Q: What is the target, and where does the binder sit on it?

A: It is an ACT domain-containing protein from a Deltaproteobacteria bacterium. The site spans an exposed strand edge, the adjoining sheet and a neighbouring helix. Every structure and binding effect discussed here is computed, not measured.

Q: The target sequence is: MATAKKIDVLTVSLDPKPGALAKVLTAFREAKVNLNASWAYQMGPGEAQAHFFAADLDRAKQVLTKEGKSPKTEPAFWVEDTDQLGNYQNVLQRLAQAGINVEATDAFALGGKFATVIFVAQNDVPKAAKALGA

The starting design, a 94-residue minibinder, is: MIAYRFALSSAESAEEFKELFRGELDAALRFLSRASNVTSALLILEVLEVVFESQIEYAARRVGLSDEEAEELERSIEESFEEARRRLERRRSS

The predicted pose of the binder on its target:
Amino acid sequence: MATAKKIDVLTVSLDPKPGALAKVLTAFREAKVNLNASWAYQMGPGEAQAHFFAADLDRAKQVLTKEGKSPKTEPAFWVEDTDQLGNYQNVLQRLAQAGINVEATDAFALGGKFATVIFVAQNDVPKAAKALGA
Amino acid sequence: MIAYRFALSSAESAEEFKELFRGELDAALRFLSRASNVTSALLILEVLEVVFESQIEYAARRVGLSDEEAEELERSIEESFEEARRRLERRRSS
Repeated sequence: MATAKKIDVLTVSLDPKPGALAKVLTAFREAKVNLNASWAYQMGPGEAQAHFFAADLDRAKQVLTKEGKSPKTEPAFWVEDTDQLGNYQNVLQRLAQAGINVEATDAFALGGKFATVIFVAQNDVPKAAKALGA
Repeated sequence: MIAYRFALSSAESAEEFKELFRGELDAALRFLSRASNVTSALLILEVLEVVFESQIEYAARRVGLSDEEAEELERSIEESFEEARRRLERRRSS
């Protein structure tokens, strides 16, 4: 897996209150479900979203459902960079060369590294995976 | 941990693309100005510069964005993120 990894992202809505994400992360810890990553952002007044990437998707869904959430699953492409954005630039270039639009990308820092998740149209996912060798 | 979602709706014309692009740029700049973790914000800023530039290149092929329109958007990115970087660096130093 050279530049990107195809993953399944779980998304839930959260109340934008202190501790809402921490409560969910605690539930994952107590259930002993490891997360590769978690990230969150505010959608607007009164709504936040949290996202999770885990190797055991079914167990992660069960934790979220038990917490009263309604997780949605979406395929995406995970890209990490350490010093430069060379992998990210390469991924974007390959998608452009294949005529694939980037519908959304989430950007965040993970342990002092660059991390991005790239979403394409659902119908483009197989073509994108092929273009990225993912 | 802080995160930002970049998203542009599909545009059917260069004029629509420019409107959506500028709106997303304004949203990104607001996020950066309000970020509490400066080090993370600087990393996110670098990602944002890359993805905004890639969207201009994509739009030039797909919606007939002229060379002049593309150059104007590229200059806007450069100027906006240069200023955002300076503001973040000042906060980190103070």

How do they meet?

A: The binder's first strand pairs with the target's strand at T105 and A107, while its second helix lies across the target's sheet and the helix bearing Y88 and L92. Each mutant is compared with the parent sequence, the best design up to that point.

Q: What does I to A at position 44 do? This helix residue packs against the target's A107 and F108.

A: It is predicted to diminish binding, and the mutant cannot be placed reliably on the target. Alanine is probably too short to fill the space that isoleucine occupies beside the paired strands.

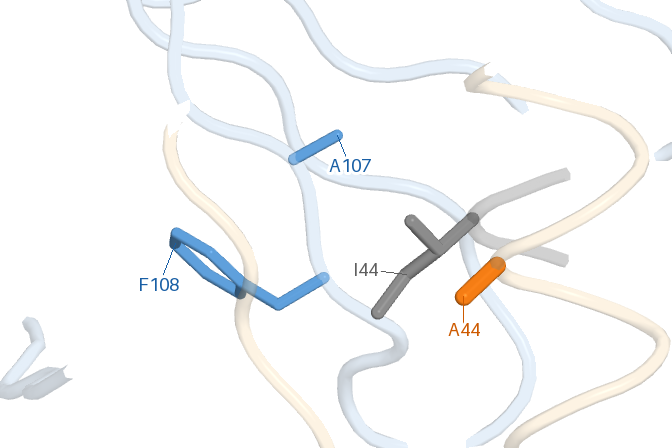
I to A at position 44 beside the target's A107 and F108, with the old side chain gray, the new one orange and target residues blue. The close-ups each come from a single predicted structure, whose polar contacts are dashed; a bond that most other predictions lack is treated as absent in the text.

Q: And A to S at position 3, in the opening loop, where alanine touches the target's W39 and F108?

A: Predicted binding is about the same. Serine keeps F108 and trades W39 for Y41. The binder's I2 gains a backbone hydrogen bond to the target's A109, but its helix loses some packing on F114, L85 and Y88, so the changes may cancel. The parent sequence stays.

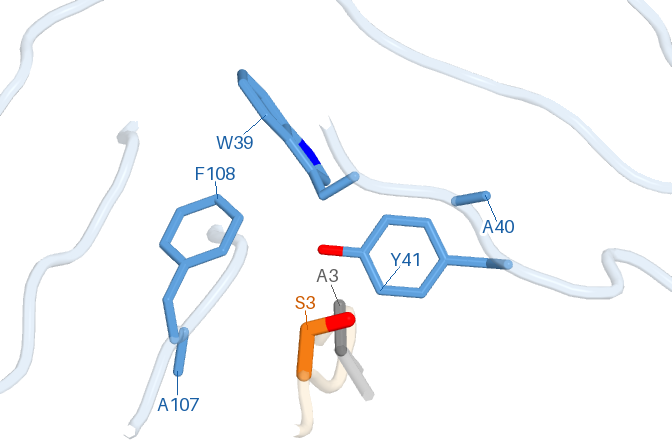
A to S at position 3, with the target's W39, Y41 and F108.

Q: The binder's L8, in a loop, only grazes the target's E103. What about L to F at position 8?

A: The substitution is predicted to leave binding essentially unchanged. F8 makes a backbone hydrogen bond to E103, and the binder's helix picks up the target's A96 and G99. Some contacts with F108 and F114 disappear, which suggests that one end of the interface gains what the other loses. It is not carried forward.

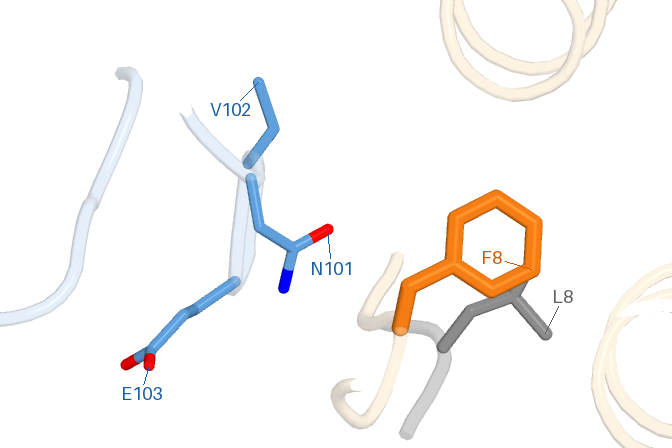
L to F at position 8, near the target's N101, V102 and E103.

Q: What happens with I to E at position 44, the residue lying on the target's A107 and F108?

A: Glutamate is predicted to diminish binding, and no dependable arrangement emerges. Burying a charge against nonpolar groups is costly. Taken with alanine, this suggests that the position needs both bulk and hydrophobic character.

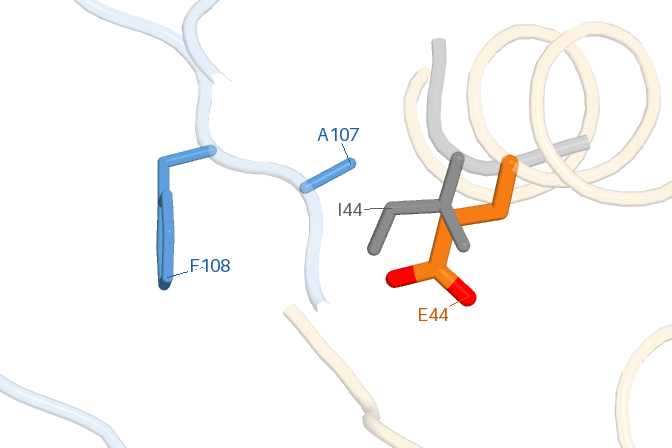
I to E at position 44, with the target's A107 and F108.

Q: Farther along the helix, the binder's S54 rests on the target's L92. How does S to M at position 54 fare?

A: It is predicted to diminish binding sharply, leaving the binder's placement uncertain. Methionine suits leucine chemically, but the two helices probably lie too close here for a long side chain.

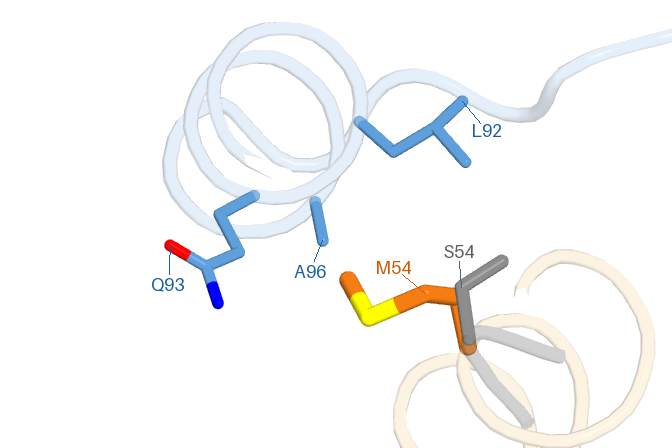
S to M at position 54, facing the target's L92, Q93 and A96.

Q: The binder's R5 forms a salt bridge with the target's D106, hydrogen bonds to Y41, and packs on both and on A104. What about R to W at position 5?

A: This mutant is predicted to diminish binding greatly, and it has no well-defined docking position. Tryptophan cannot make the salt bridge, and its rigid rings may fit poorly where a slender arginine lies.

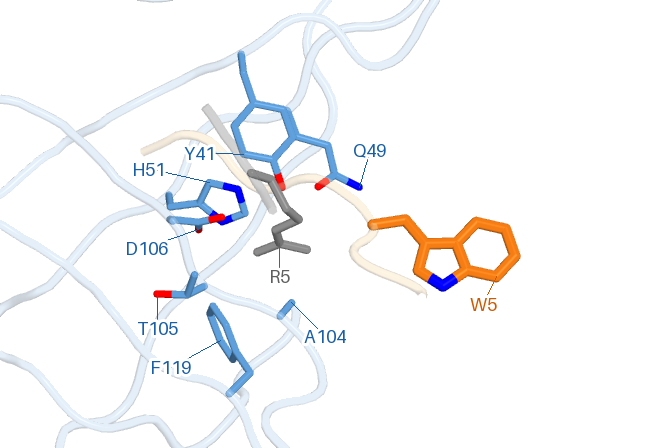
R to W at position 5, overlaid on the parent's pose near the target's Y41, H51, A104 and D106.

Q: Next door in the strand, Y4 makes a backbone hydrogen bond with the target's A107. What does Y to F at position 4 do?

A: Removing just the hydroxyl is predicted to diminish binding severely, with no trustworthy model of the complex. The contacts do not explain this, since phenylalanine has the same backbone. The hydroxyl might help hold the binder's own fold.

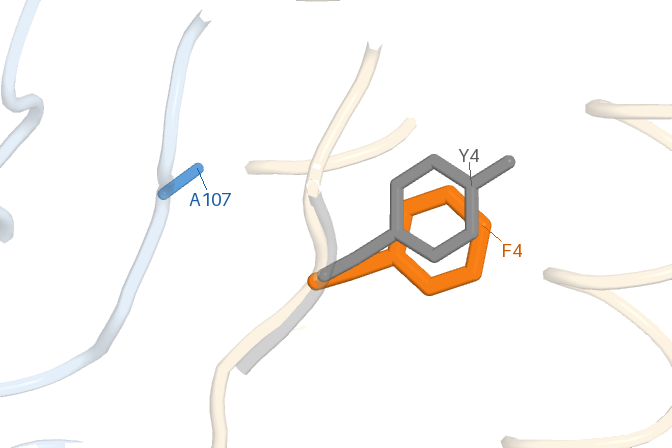
Y to F at position 4, beside the target's A107.

Q: What about R to E at position 5, replacing the partner of the target's D106 and Y41?

A: The charge reversal is predicted to diminish binding by a wide margin, and the binder finds no convincing seat. Glutamate would face the negative D106, probably turning attraction into repulsion.

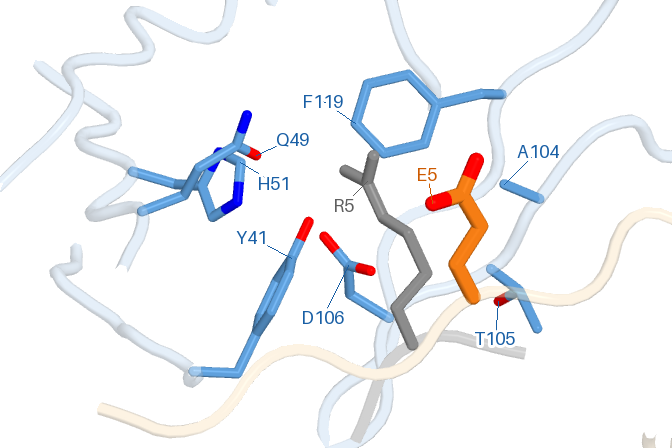
R to E at position 5, overlaid on the parent's pose near the target's Y41, H51 and D106.

Q: And R to K at position 5, which puts another positive residue by the target's D106 and Y41?

A: Lysine too is predicted to diminish binding greatly, again without a reliable placement. Charge alone is apparently not enough. Arginine's longer reach and flat guanidinium group, which donates hydrogen bonds in several directions, probably let it engage D106 and Y41 together.

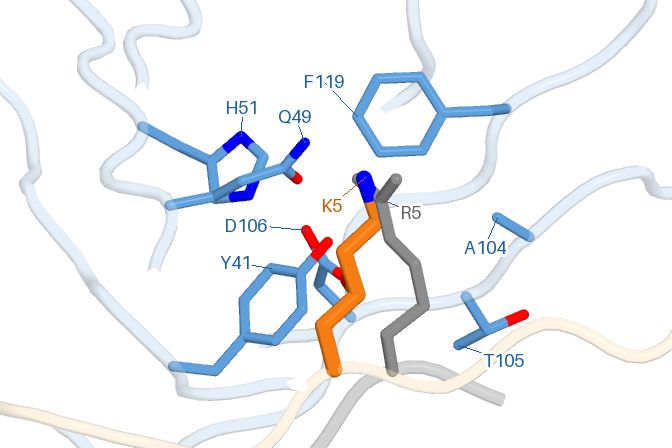
R to K at position 5, with the target's Y41, H51, A104 and D106.

Q: The binder's F6 packs on the target's T105 and shares a backbone hydrogen bond with it. What does F to N at position 6 do?

A: It is predicted to diminish binding heavily, and the complex is poorly defined. Small, polar asparagine gives up the ring's packing surface and is less inclined to form strands, either of which could loosen the pairing.

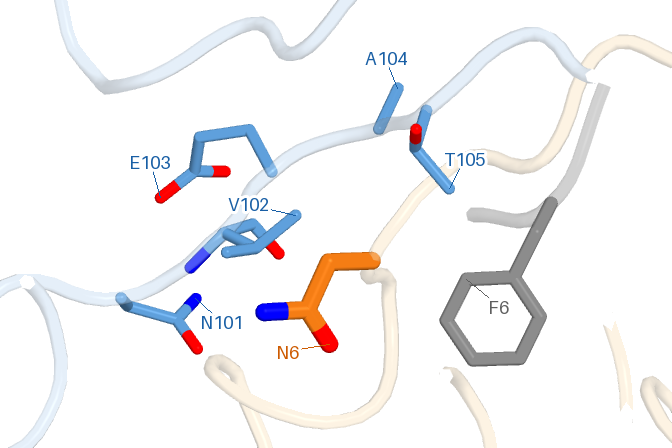
F to N at position 6, overlaid on the parent's pose along the target's N101 to T105.

Q: What about I to F at position 2, a loop residue that just brushes the target's A107, F108 and A109?

A: The mutant is predicted to diminish binding, and its position on the target is unclear. Such light contacts offer little explanation, though a ring might disturb the chain leading into the binder's strand.

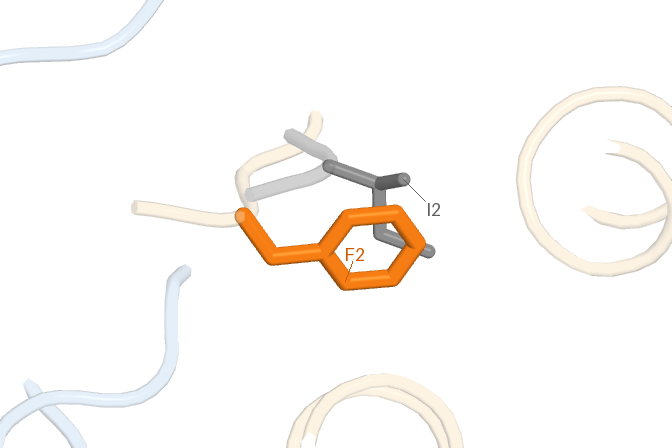
I to F at position 2, with no target residue close enough to be drawn.

Q: How does F to I at position 6 compare, given that phenylalanine lies on the target's T105?

A: Isoleucine is predicted to diminish binding, though less than asparagine, and it yields no dependable complex. It is hydrophobic and favors strands, but its branched shape probably cannot cover the same surface as a flat ring.

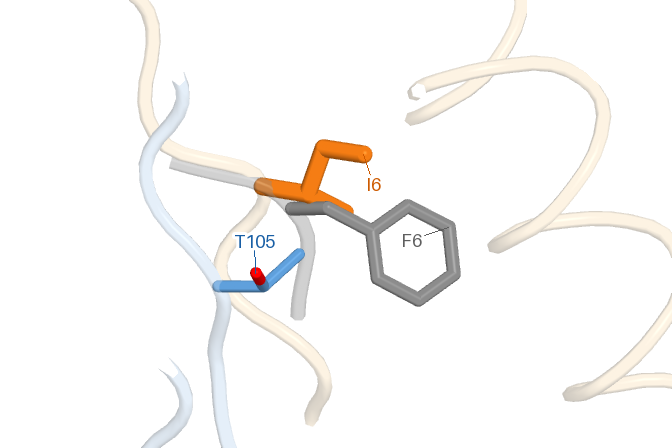
F to I at position 6, next to the target's T105.

Q: And F to M at position 6, against that same T105?

A: This substitution is also predicted to diminish binding, with the docking left unresolved. Both nonpolar replacements fare better than asparagine and worse than phenylalanine, so hydrophobicity and ring shape each seem to count. The starting design is still the parent sequence.

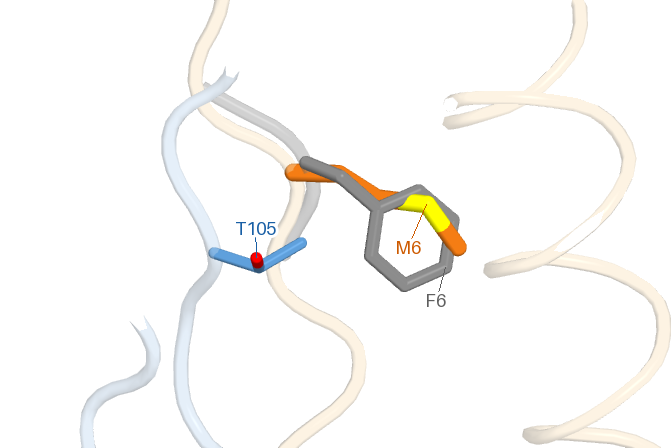
F to M at position 6, next to the target's T105.

Q: In the helix, the binder's L43 packs on the target's A109 and F114. What does L to Q at position 43 do?

A: It is predicted to boost binding substantially, and this mutant becomes the parent sequence. Glutamine still packs on A109 and, in place of the F114 contact, hydrogen bonds to the backbone of the target's K113. The binder's Y58 also gains the target's A96. An amide may suit this rim of the site because it can satisfy an exposed backbone group, which leucine cannot.

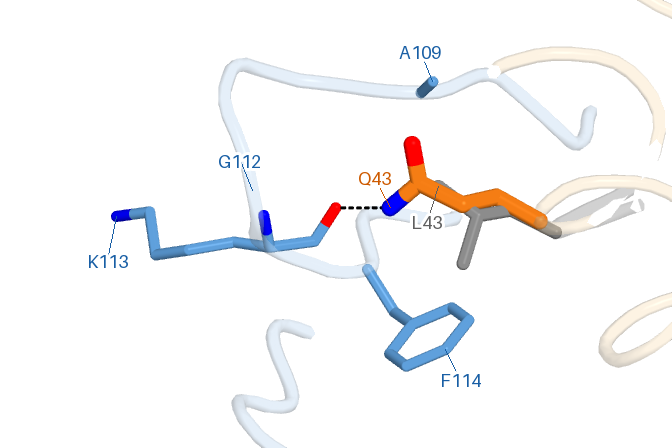
L to Q at position 43, with the target's A109, G112, K113 and F114.

Q: With Q43 in place, what about Y to F at position 4, whose backbone pairs with the target's A107?

A: As before, it is predicted to diminish binding sharply, and no reliable placement is found. The hydroxyl appears to matter in both backgrounds, for reasons the interface contacts do not reveal.

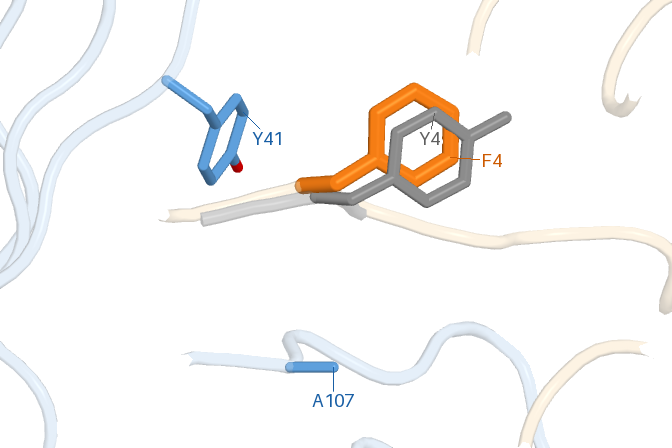
Y to F at position 4, with the target's Y41 and A107.

Q: The binder's V47 sits among the target's L85, Y88, A107 and T116. What happens with V to L at position 47?

A: Leucine is predicted to diminish binding. It keeps those partners and adds F114, while the binder's Q43 loses its hydrogen bond to the target's K113. Leucine's forked end may fit this pocket awkwardly, so touching more residues need not mean packing better.

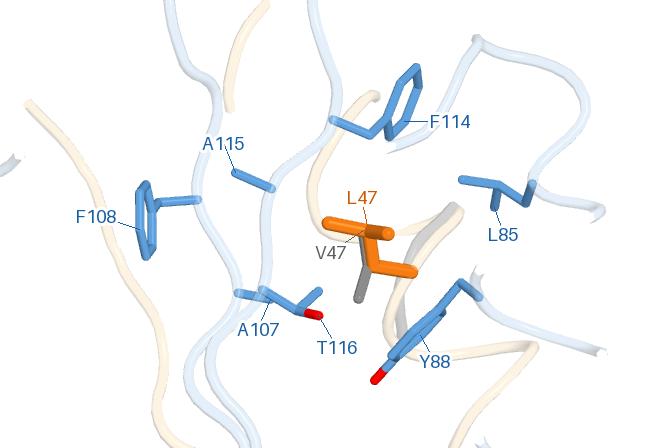
V to L at position 47, among the target's L85, Y88, A107, F114 and T116.

Q: What about S to A at position 9, a loop residue with no lasting contact with the target?

A: It is predicted to have little effect on binding. Alanine makes no consistent contact either, as might be expected of a swap between small residues off the interface. The parent sequence keeps serine.

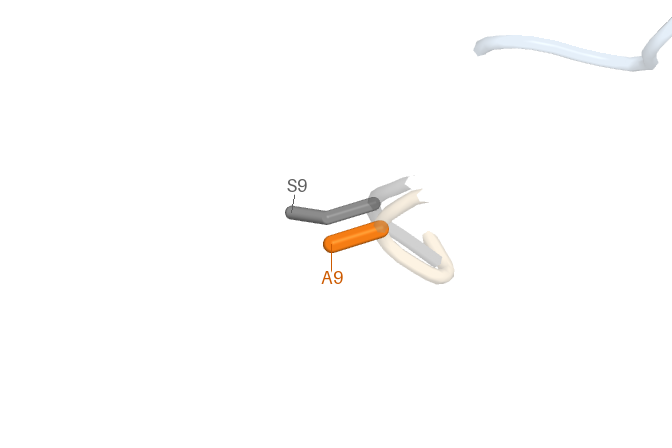
S to A at position 9, with no target residue near enough to be drawn.

Q: And V to F at position 47, in the pocket lined by the target's L85, Y88, A107 and T116?

A: Phenylalanine is predicted to boost binding, and it joins Q43 in the parent sequence. The ring gives up L85, keeps the other partners and reaches T105, D106 and F114. The binder's I44 gains the target's F114 and its E57 gains A96, while A3 loses F108 and E46 loses F114.

The hydrogen bond from Q43 to K113 disappears here too, so its loss alone cannot explain the leucine result. A flat ring probably fills the space between the target's sheet and Y88 better than either branched side chain.

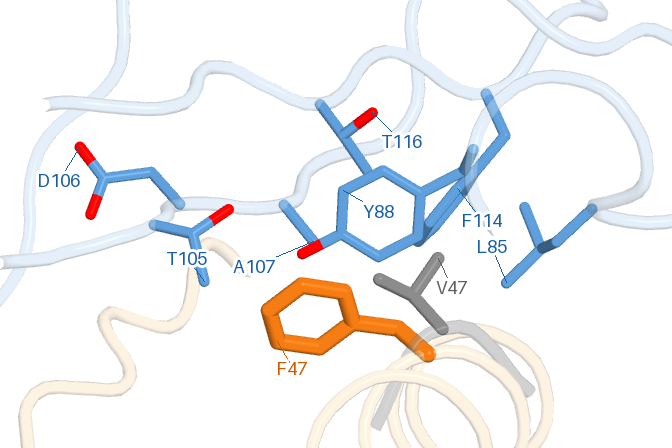
V to F at position 47, among the target's L85, Y88, T105, D106, A107, F114 and T116.

Q: The binder's R62, far along the helix, packs on the target's G99 and hydrogen bonds to its backbone. What does R to K at position 62 do?

A: Predicted binding hardly changes, so arginine stays. Lysine loses the hydrogen bond and only skims G99. A bond at this edge probably contributes little, because water can readily replace it.

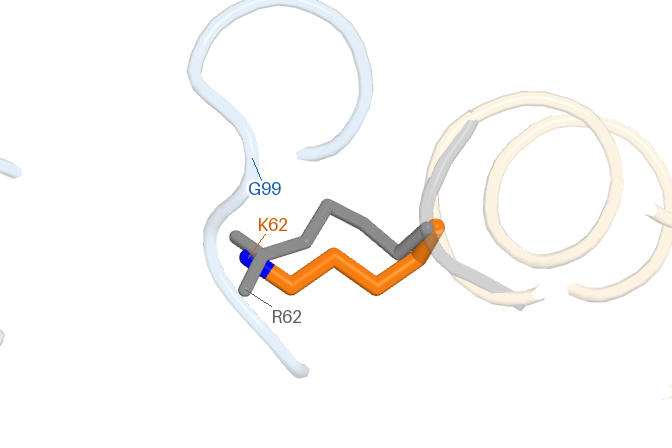
R to K at position 62, beside the target's G99.

Q: Which design is best overall?

A: It is the one combining L to Q at position 43 with V to F at position 47. It is predicted to boost binding greatly over the start, and its interface is modelled with confidence.

Its sequence is: MIAYRFALSSAESAEEFKELFRGELDAALRFLSRASNVTSALQILEFLEVVFESQIEYAARRVGLSDEEAEELERSIEESFEEARRRLERRRSS

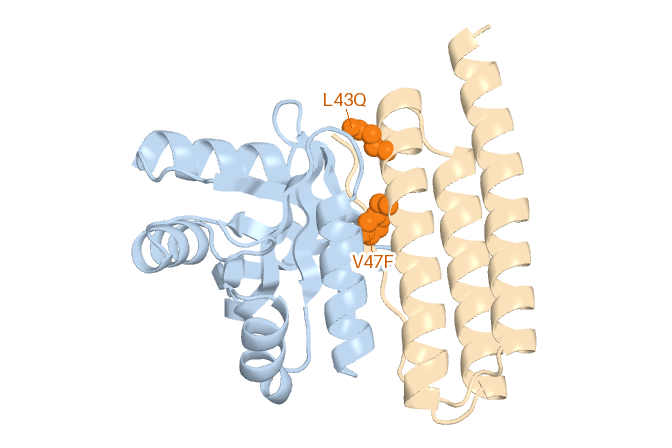
The whole final complex, with the target pale blue, the binder pale orange and the side chains that differ from the start as orange spheres.

Q: So what does this target want from a binder?

A: The predictions favor a short strand paired with the target's T105 and A107, carrying tyrosine at binder position 4, arginine at 5 and phenylalanine at 6. In the final model, that arginine forms a salt bridge with the target's D106 and hydrogen bonds to Y41 and H51.

On the binder's helix, they favor a bulky nonpolar residue at 44, an aromatic ring at 47 between the target's Y88 and its sheet, and a small residue at 54 against L92. Glutamine is preferred to leucine at 43, although in the final model it packs on the target's F114 without the earlier hydrogen bond. Binder positions 3, 8, 9 and 62 tolerate the substitutions tried.

The predictions argue against replacing strand residues 4 to 6, even with close relatives. They also disfavor phenylalanine at 2, a small or acidic residue at 44, leucine at 47 and a long side chain at 54.